Side-chain replacements in an antibody Fv against a phage protein

The target is a phage protein from Tevenvirinae, possibly one domain of it: MTDITKQELVWITPIEYADRYIVSAANRYFKADGSELIIPCVRHYSREHHHIIDLLLESGQIQSKMAYDLNQGFIDQYSNYWTRKEALIIATNANQIGRHRPKTWPEDELFSEDLY

The starting Fv, numbered sequentially along each chain, is: VH: QVQLQQSGAELVRPGASVTLSCKASGYTFADYEMHWVKQTPVHGLEWIGTILPGLDDTAYNQKFKGKAILTAGKSSSTAYMELRSLTSEDSAVYYCTGNYHSHYYWGQGTLVTVSA VL: DVVMTQTPLSLPVSLGDQASISCRSSQSLLNPDGESALHWYLQKPGQSPNLLIYKVSSRFSGVPDRFSGSGSGTDFTLKISRVEAEDLGVYFCSQALQVPFTFGGGTKLEIK

Modelled complex:
């Protein structure tokens, strides 16, 4: 085990984040059996997204049309879901922060307006 | 700065209805959820429900269904809560609280007193 | 419903003491991603609740670093390393993982 100084750890990106980038905001919903449905969105409360959610609720595919807190996240190019905190790490590593807009507050979470 | 300004105290008779308001400033009101919370000494803080103002969509704590009706005026950036069929059990301080960027901002509270 | 239980209900301290407040949920708040929607608020006398800590351990803007949050699953702790007069009031934990959102009963931090 190399000497793990705090300075050396700052330069190491966890391997599961290393080759990823954020492609979209997404909300996480749950079916009756507890399995997830990850639905991409422009913003977490965008109108287009809500229309899709209404159809899914009417058909019984999801149990609630609200996505709160940790269920408002992002997806990468492999379609994996990431929370705001995780997605910030990915977007920072992929140099996506600050390209179009300054980072919004708080600094430790990603928001869709940080990207577009 | 995010600010939530609530309407003034209400003194009302049993059986009546009252509508409380919560005016938001400092962020895009329509894009973020607004919650209402009841506070009493006996029961502490109780979540009443949520409105998504841009979508005019709501979710309620089952305990408050039929008691509270949440609406919003998007152009005025104001959330409303109607409390119906008031009884002494409805006497409380009522707060709005808005979730903007993972942070919950609270209004100053509105005291409702139900007295014969 | 997820029941949030705080202990102690009252916590008398001297200024400069360390304080520790416990919050326990009746169900795990651990999400598959390892995060929890567990938040801490301070309600000072005559005021509304104000956010202190969000998502277990993240301090809200302007919250001094003497406040720290920790925990996982069902057991969470708020610590104040050196209590100051401005820290007095009632502390609440809350969960925002599942509806209905629920709050702890509160812990009153007061001077001995």
């Amino acid at each position: 085990m190399t000497d793990i100084t705090k300075q050396e750890l700052v330069w190491i990106t966890p391997i599961e984040y290393a080759d990823r980038y954020i492609v979209s905001a997404a909300n996480r919903y749950f079916k009756a059996d507890g399995s997830e449905l990850i639905i991409p969105c422009v913003r977490h409360y965008s109108r287009e997204h809500h229309h899709i959610i209404d159809l899914l609720l009417e058909s019984g595919q999801i149990q609630s049309k609200m996505a709160y807190d940790l269920n408002q996240g992002f997806i990468d190019q492999y379609s994996n879901y990431w929370t705001r905190k995780e997605a910030l790490i990915i977007a920072t590593n992929a140099n996506q922060i600050g390209r179009h807009r300054p980072k919004t507050w708080p600094e430790d979470e990603l928001f869709s307006e940080d990207l577009y | 700065q995010v600010q939530l300004q609530q309407s003034g105290a209400e003194l009302v008779r049993p059986g009546a209805s009252v509508t409380l308001s919560c005016k938001a400033s400092g962020y895009t009101f329509a894009d973020y959820e607004m919650h209402w919370v009841k506070q009493t000494p006996v029961h502490g803080l109780e979540w009443i429900g949520t409105i998504l103002p841009g979508l005019d969509d709501t979710a309620y704590n089952q305990k408050f269904k039929g008691k509270a009706i949440l609406t919003a005026g998007k152009s005025s950036s104001t959330a409303y809560m109607e409390l119906r069929s008031l009884t002494s059990e409805d006497s409380a301080v009522y707060y709005c609280t808005g979730n903007y960027h993972s942070h919950y901002y609270w209004g100053q509270g509105t005291l409702v007193t139900v007295s014969a | 419903d997820v029941v949030m239980t705080q202990t102690p209900l009252s916590l008398p301290v001297s200024l400069g003491d360390q304080a520790s407040i416990s919050c326990r949920s009746s169900q795990s708040l651990l999400n598959p991603d390892g995060e929890s929607a567990l938040h801490w608020y301070l309600q000072k006398p005559g005021q509304s609740p104000n956010l202190l800590i969000y998502k277990v351990s993240s301090r809200f803007s302007g919250v001094p670093d003497r406040f720290s949050g920790s925990g996982s699953g069902t057991d969470f702790t708020l610590k104040i390393s050196r209590v100051e007069a401005e820290d007095l009031g009632v502390y609440f934990c809350s969960q925002a993982l599942q509806v209905p959102f629920t709050f702890g009963g509160g812990t009153k931090l007061e001077i001995k």

All structures shown here, and all gains, losses and neutral effects, are computed rather than measured.

In the variant carrying VH L55→D and VL V99→R, predicted recognition of the target is far poorer than in the starting Fv, the initial template. In CDR-H2, the leucine lies against target Y45, R47 and H50. Aspartate keeps only H50 and puts a negative charge near target D54. In CDR-L3, arginine all but gives up the valine's contact with target Y68. Both replacements trade hydrophobic packing for charge, which may explain the decline.

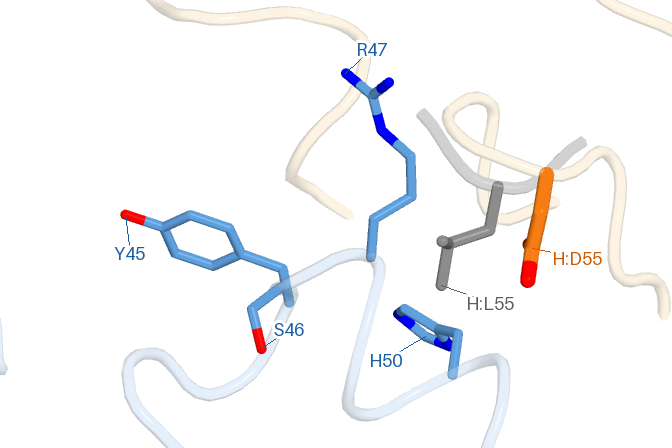
VH L55→D beside target Y45, R47 and H50, with the old side chain gray, the new one orange and target residues blue. Only one of the repeated predictions is pictured each time, with dashes for its possible hydrogen bonds; some don't hold up in repeat predictions, and the text doesn't count them.

If the binder takes on VH D57→E and VL E35→M, its engagement with the target is expected to be preserved. In CDR-H2, glutamate retains the salt bridge to target K65, but leaves H50 and approaches the acidic D54. In CDR-L1, methionine still covers target L70, T83 and K85, giving up a hydrogen bond to T83 while removing a like charge beside E86. Gains and losses may cancel, and the template stays.

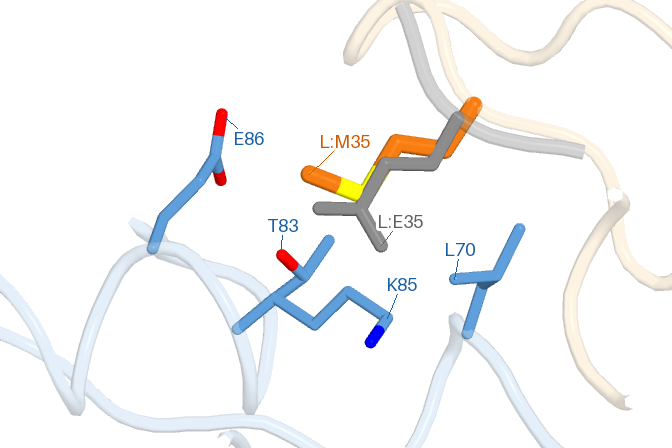
VL E35→M with target L70, T83, K85 and E86.

The modeled complex suggests that VH H103→Y with VL E35→S greatly loosens binding relative to the template. In CDR-H3, tyrosine rests on target W105 and P106 as histidine did. The short serine, however, only grazes target L70 and no longer reaches T83 or K85. The binder shifts, losing the VH D57 salt bridge and the packing of VH H35 and T50 on target Y68. Either replacement could drive this movement.

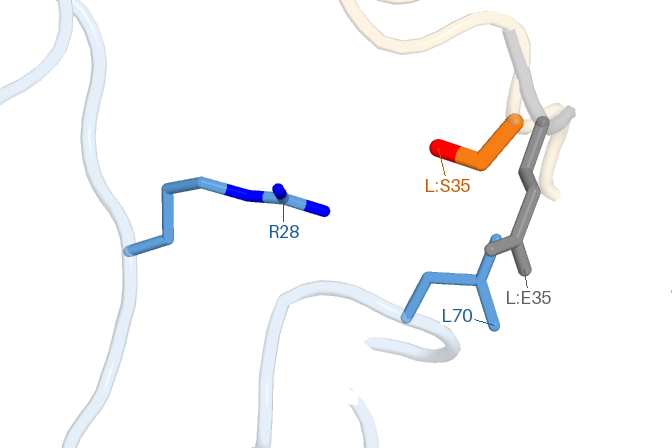
VL E35→S with target R28 and L70, the old binder superimposed on the new pose.

Combining VH T50→Y and VH D57→N is predicted to impair binding severely. The CDR-H2 threonine sits against target Y68, whereas tyrosine merely brushes M66. Asparagine reduces the salt bridge with target K65 to a hydrogen bond. VH E33 and H35 also lose contact with Y68, so the larger ring may disturb the site that receives this target tyrosine.

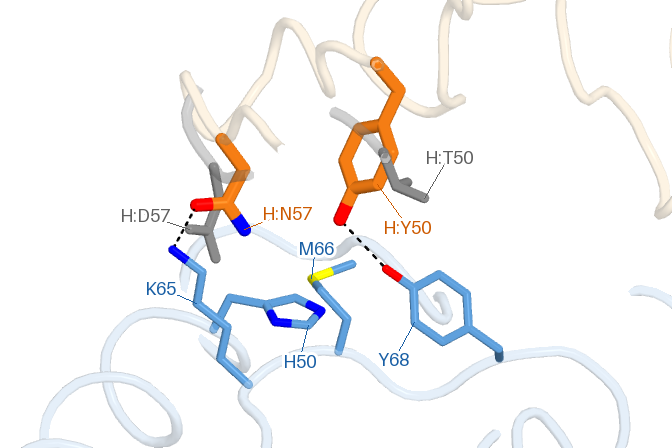
VH T50→Y and VH D57→N with target H50, K65, M66 and Y68.

Two replacements are made in the binder: VH H103→L and VL E35→L. The predicted outcome for binding is a steep decline. In the template, these positions touch target W105 and P106, and target L70, T83 and K85, respectively. The variant cannot be placed reliably on the target, so there are no new contacts to explain the result.

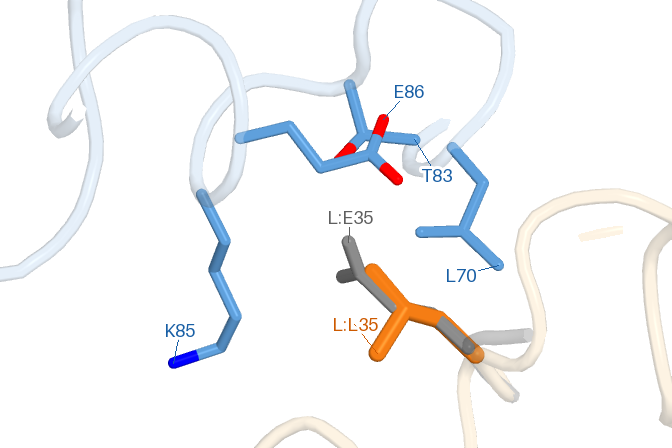
VL E35→L with target L70, T83, K85 and E86.

In the VH D57→W, VL F101→V variant, computed recognition is much poorer than in the template. Tryptophan spreads across target H50, K65 and M66 and hydrogen-bonds to D54, but cannot form a salt bridge. In CDR-L3, valine still touches target Y68, though with less surface to offer than phenylalanine. VH E33, H35 and T50 all lose their packing on Y68, which plausibly outweighs the added contacts.

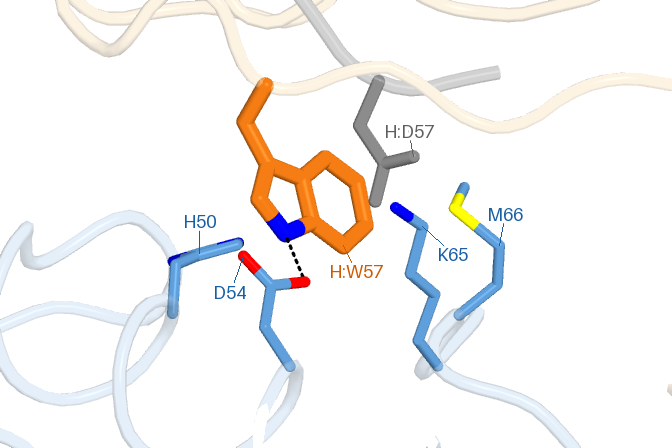
VH D57→W with target H50, D54, K65 and M66.

If the binder takes on VL D33→K and VL S58→V, its engagement is expected to be badly impaired. The charge reversal in CDR-L1 switches the salt bridge from target R28 to E36. In CDR-L2, valine lacks the hydroxyl with which serine can bond to target K85. VL N31 and P32 gain contact with target F30, but VL E35 leaves T83 and VH H101 loses its hydrogen bond to E113. A new ion pair seems a poor exchange when surrounding interactions give way.

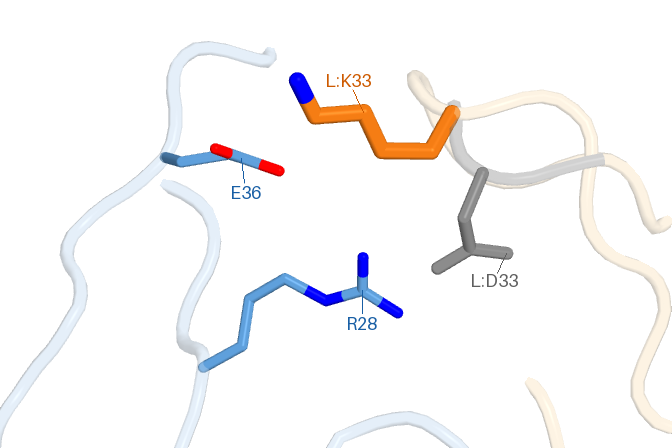
VL D33→K with target R28 and E36, the old binder superimposed on the new pose.

The modeled complex suggests that VL P32→M with VL E35→H loosens binding relative to the template. The CDR-L1 proline only skims target E36, and methionine finds no stable partner. Histidine lies against target L70, T83 and E86 without the glutamate's hydrogen bond to T83. Losing that bond was tolerated in the VL E35→M variant, so it does not fully explain the decline.

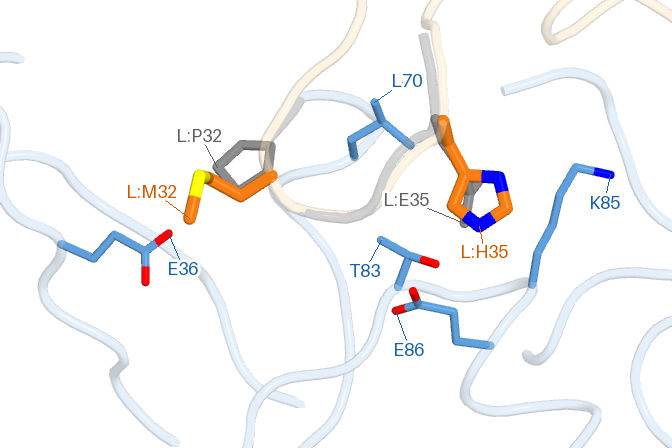
VL P32→M and VL E35→H with target E36, L70, T83, K85 and E86.

The pair VL P32→R and VL E35→L is predicted to improve binding. Where proline offered almost nothing, arginine lies along target R28, F30 and E36, hydrogen-bonds to the G34 backbone and forms a salt bridge with E36. Leucine keeps the packing on target L70 and T83 and removes the negative charge near E86. These gains appear to outweigh losses that include the bond from VH H101 to target E113. The arginine is an attractive explanation, especially as VL E35→L fared badly with another partner, but neither is tested alone. Both enter the template.

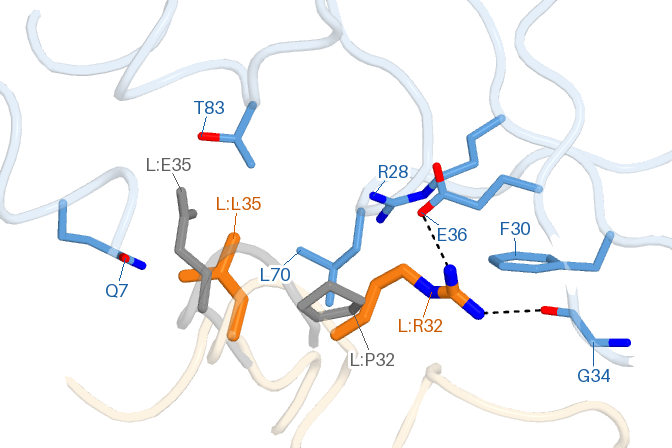
VL P32→R and VL E35→L with target R28, F30, G34, E36, L70 and T83.

Two replacements are made in this template: VL A37→W and VL F101→L. The expected outcome is a large decline in binding. The CDR-L1 alanine fits against target L70, and the phenylalanine against Y68. No dependable complex emerges for the variant, so crowding by tryptophan and loss of the phenylalanine ring remain only possible causes.

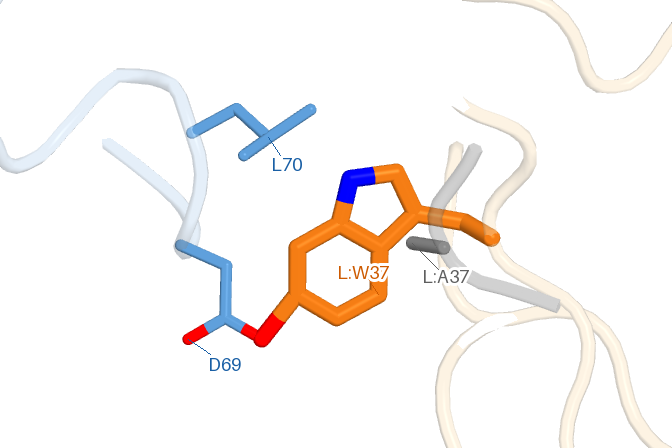
VL A37→W with target D69 and L70.

In the VH D57→N, VL L35→R variant, predicted recognition is poorer than in the template. Asparagine still touches target K65 but loses the salt bridge and a hydrogen bond to H50. Arginine retains the leucine's contact with target L70, but not T83, and nearby VL R32 lets go of target F30 and G34. Both variants containing VH N57 decline, consistent with a preference for an acid there, although each carries a second replacement.

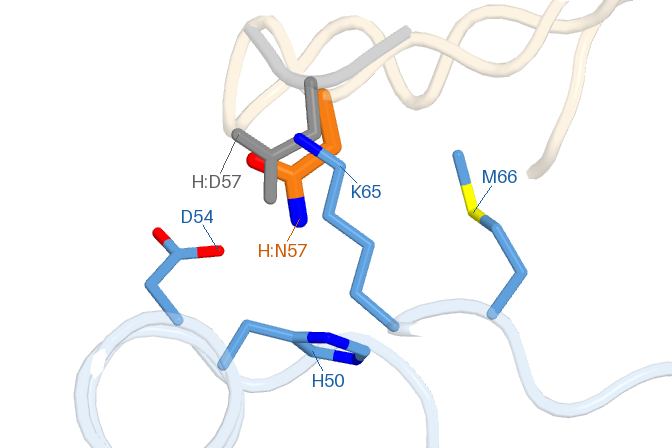
VH D57→N with target H50, D54, K65 and M66.

If the binder takes on VH E33→D and VH H35→K, its engagement is expected to be impaired. In CDR-H1, the glutamate packs against target Y45 and Y68, and the histidine against Y68. Both new side chains make only marginal contact with Y68. Aspartate may be too short despite keeping the charge, while flexible lysine offers no flat ring.

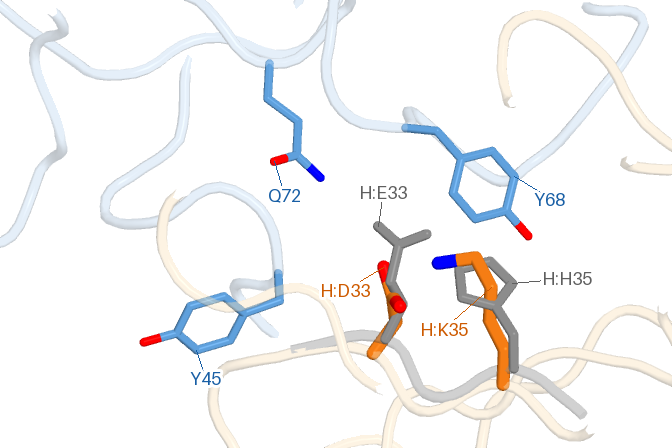
VH E33→D and VH H35→K with target Y45, Y68 and Q72.

The modeled complex suggests that VH Y32→R with VL S36→R loosens binding sharply. In CDR-H1, the tyrosine's hydrogen bond to target E113 becomes a salt bridge. In CDR-L1, arginine is as peripheral to target L70 as serine was. Elsewhere, VH L52 and A59 leave target M66, and VL R32 leaves R28. The contacts at the replaced positions do not account for so large a decline.

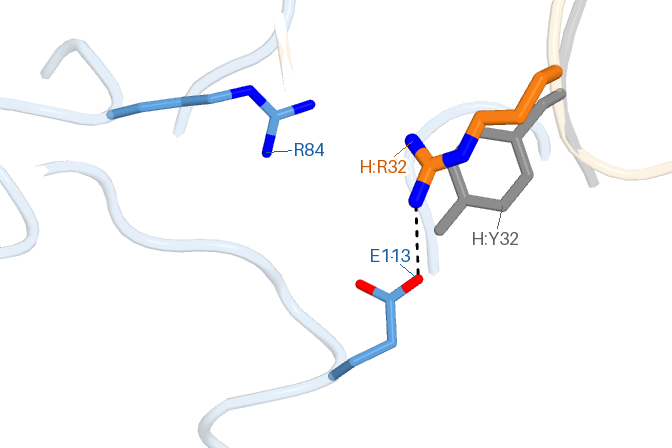
VH Y32→R with target R84 and E113.

Pairing VH Y105→E with VL R32→D is predicted to impair binding. The CDR-H3 tyrosine has only a glancing contact with target W105, and glutamate has no lasting one. Aspartate forms a salt bridge with target R28, but abandons the arginine's hold on F30 and G34 and faces E36 with a like charge. This supports the inference that a long, positive side chain suits VL position 32.

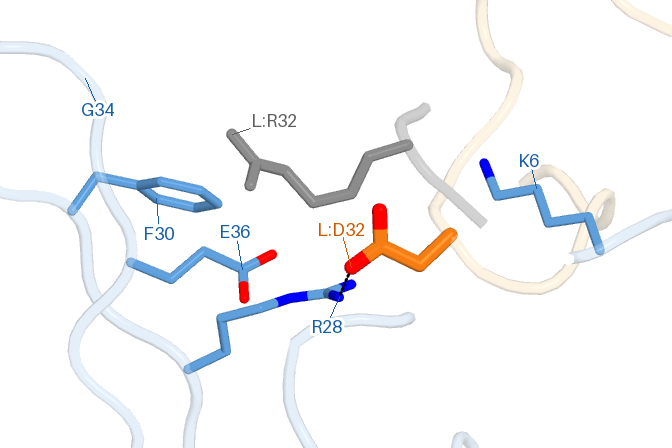
VL R32→D with target R28, F30, G34 and E36.

Two replacements are made in the binder: VH L52→S and VL L97→T. The computed outcome for binding is an improvement. In CDR-H2, serine keeps the leucine's contact with target Y45 but not M66. VH A59 also leaves M66, while VH T50 now packs against both M66 and Y68. In CDR-L3, threonine, like leucine, scarcely reaches target L70. The smaller side chains may let the loops settle closer around Y68, though the contacts do not prove it. Both are carried into the template.

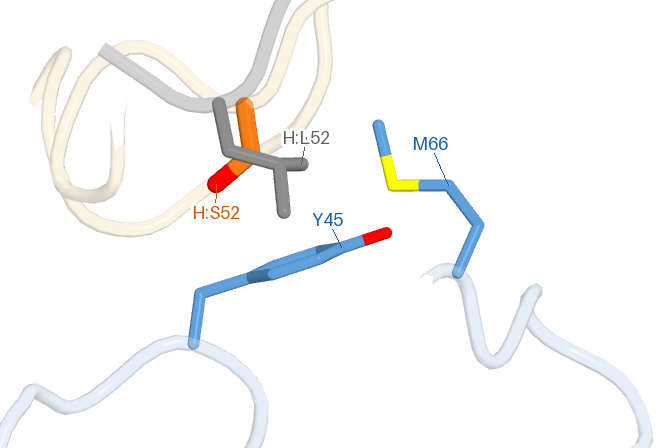
VH L52→S with target Y45 and M66.

In the VH L55→M, VL N31→R variant, modeled recognition is far poorer than in the template. Methionine keeps target Y45 and H50, exchanges R47 for H49 and bonds to H50 through its backbone. In CDR-L1, arginine packs on target L70, which asparagine hardly reached. Its neighbor VL R32, however, loses its packing on target R28 and F30, and VH H101 loses a hydrogen bond to T104. Adjacent arginines may repel each other and unsettle the loop.

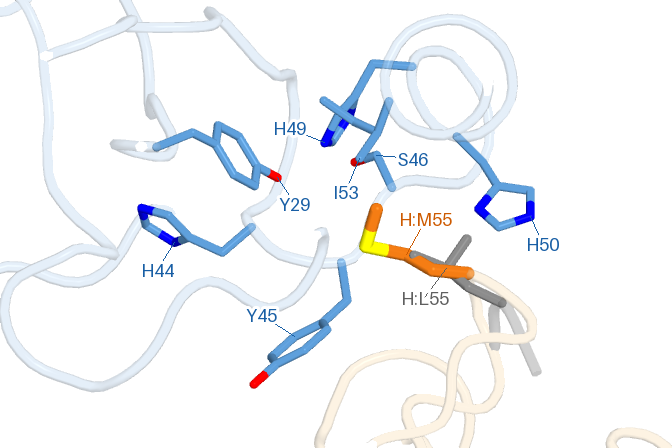
VH L55→M with target Y45, H49 and H50.

If the binder takes on VH N99→H and VH H103→V, its engagement is expected to be enhanced. Both lie in CDR-H3. The new histidine packs against target D69, which asparagine only approached. Valine keeps the old histidine's contact with target W105 but releases P106. The added contact with D69, or a better fit of compact valine, may outweigh VH H35 leaving target Y68 and VH D31 nearing the like-charged E113. Both replacements are kept.

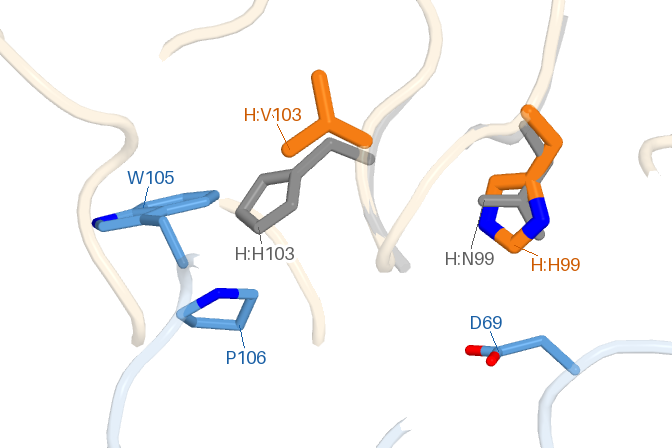
VH N99→H and VH H103→V with target D69, W105 and P106.

This last template is the best design overall. It has a confidently modeled interface and is predicted to bind far better than the starting Fv. It carries VH L52→S, N99→H and H103→V, and VL P32→R, E35→L and L97→T.

Its sequence is: VH: QVQLQQSGAELVRPGASVTLSCKASGYTFADYEMHWVKQTPVHGLEWIGTISPGLDDTAYNQKFKGKAILTAGKSSSTAYMELRSLTSEDSAVYYCTGHYHSVYYWGQGTLVTVSA VL: DVVMTQTPLSLPVSLGDQASISCRSSQSLLNRDGLSALHWYLQKPGQSPNLLIYKVSSRFSGVPDRFSGSGSGTDFTLKISRVEAEDLGVYFCSQATQVPFTFGGGTKLEIK

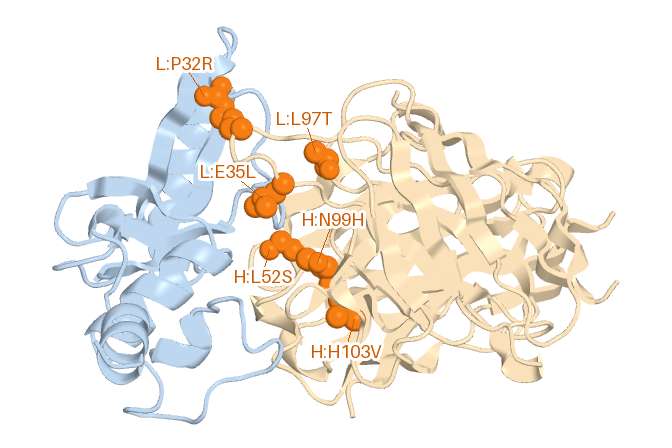
The final complex, with the target pale blue, the binder pale orange and side chains that differ from the start as orange spheres.

The predictions favor a binder that surrounds target Y68 with VH E33 and T50 and VL V99 and F101, while VH E33 also hydrogen-bonds to target Y45 and Q72. Beside this core, they favor a small serine at VH 52, leucine at VH 55 against target Y45, R47 and H50, and an acid at VH 57 facing target K65.

In CDR-L1, the favored arrangement is arginine at VL 32 for target F30, G34 and E36, aspartate at VL 33 for target R28, and leucine at VL 35 and alanine at VL 37 against target L70. In CDR-H3, it is histidine at VH 99 against target D69 and valine at VH 103 against target W105. Polar partners complete the interface: VH Y32 and H101 for target E113, and VH S102 and VL K55 for target E109.

Because replacements come in pairs, individual preferences are inferred. With that caution, the predictions argue against bulky rings at VH 50 or VL 37, charge at VH 55 or VL 99, reversed charges at VL 32 or 33, and further arginines in CDR-L1. They favor a new salt bridge when the surrounding packing largely survives it.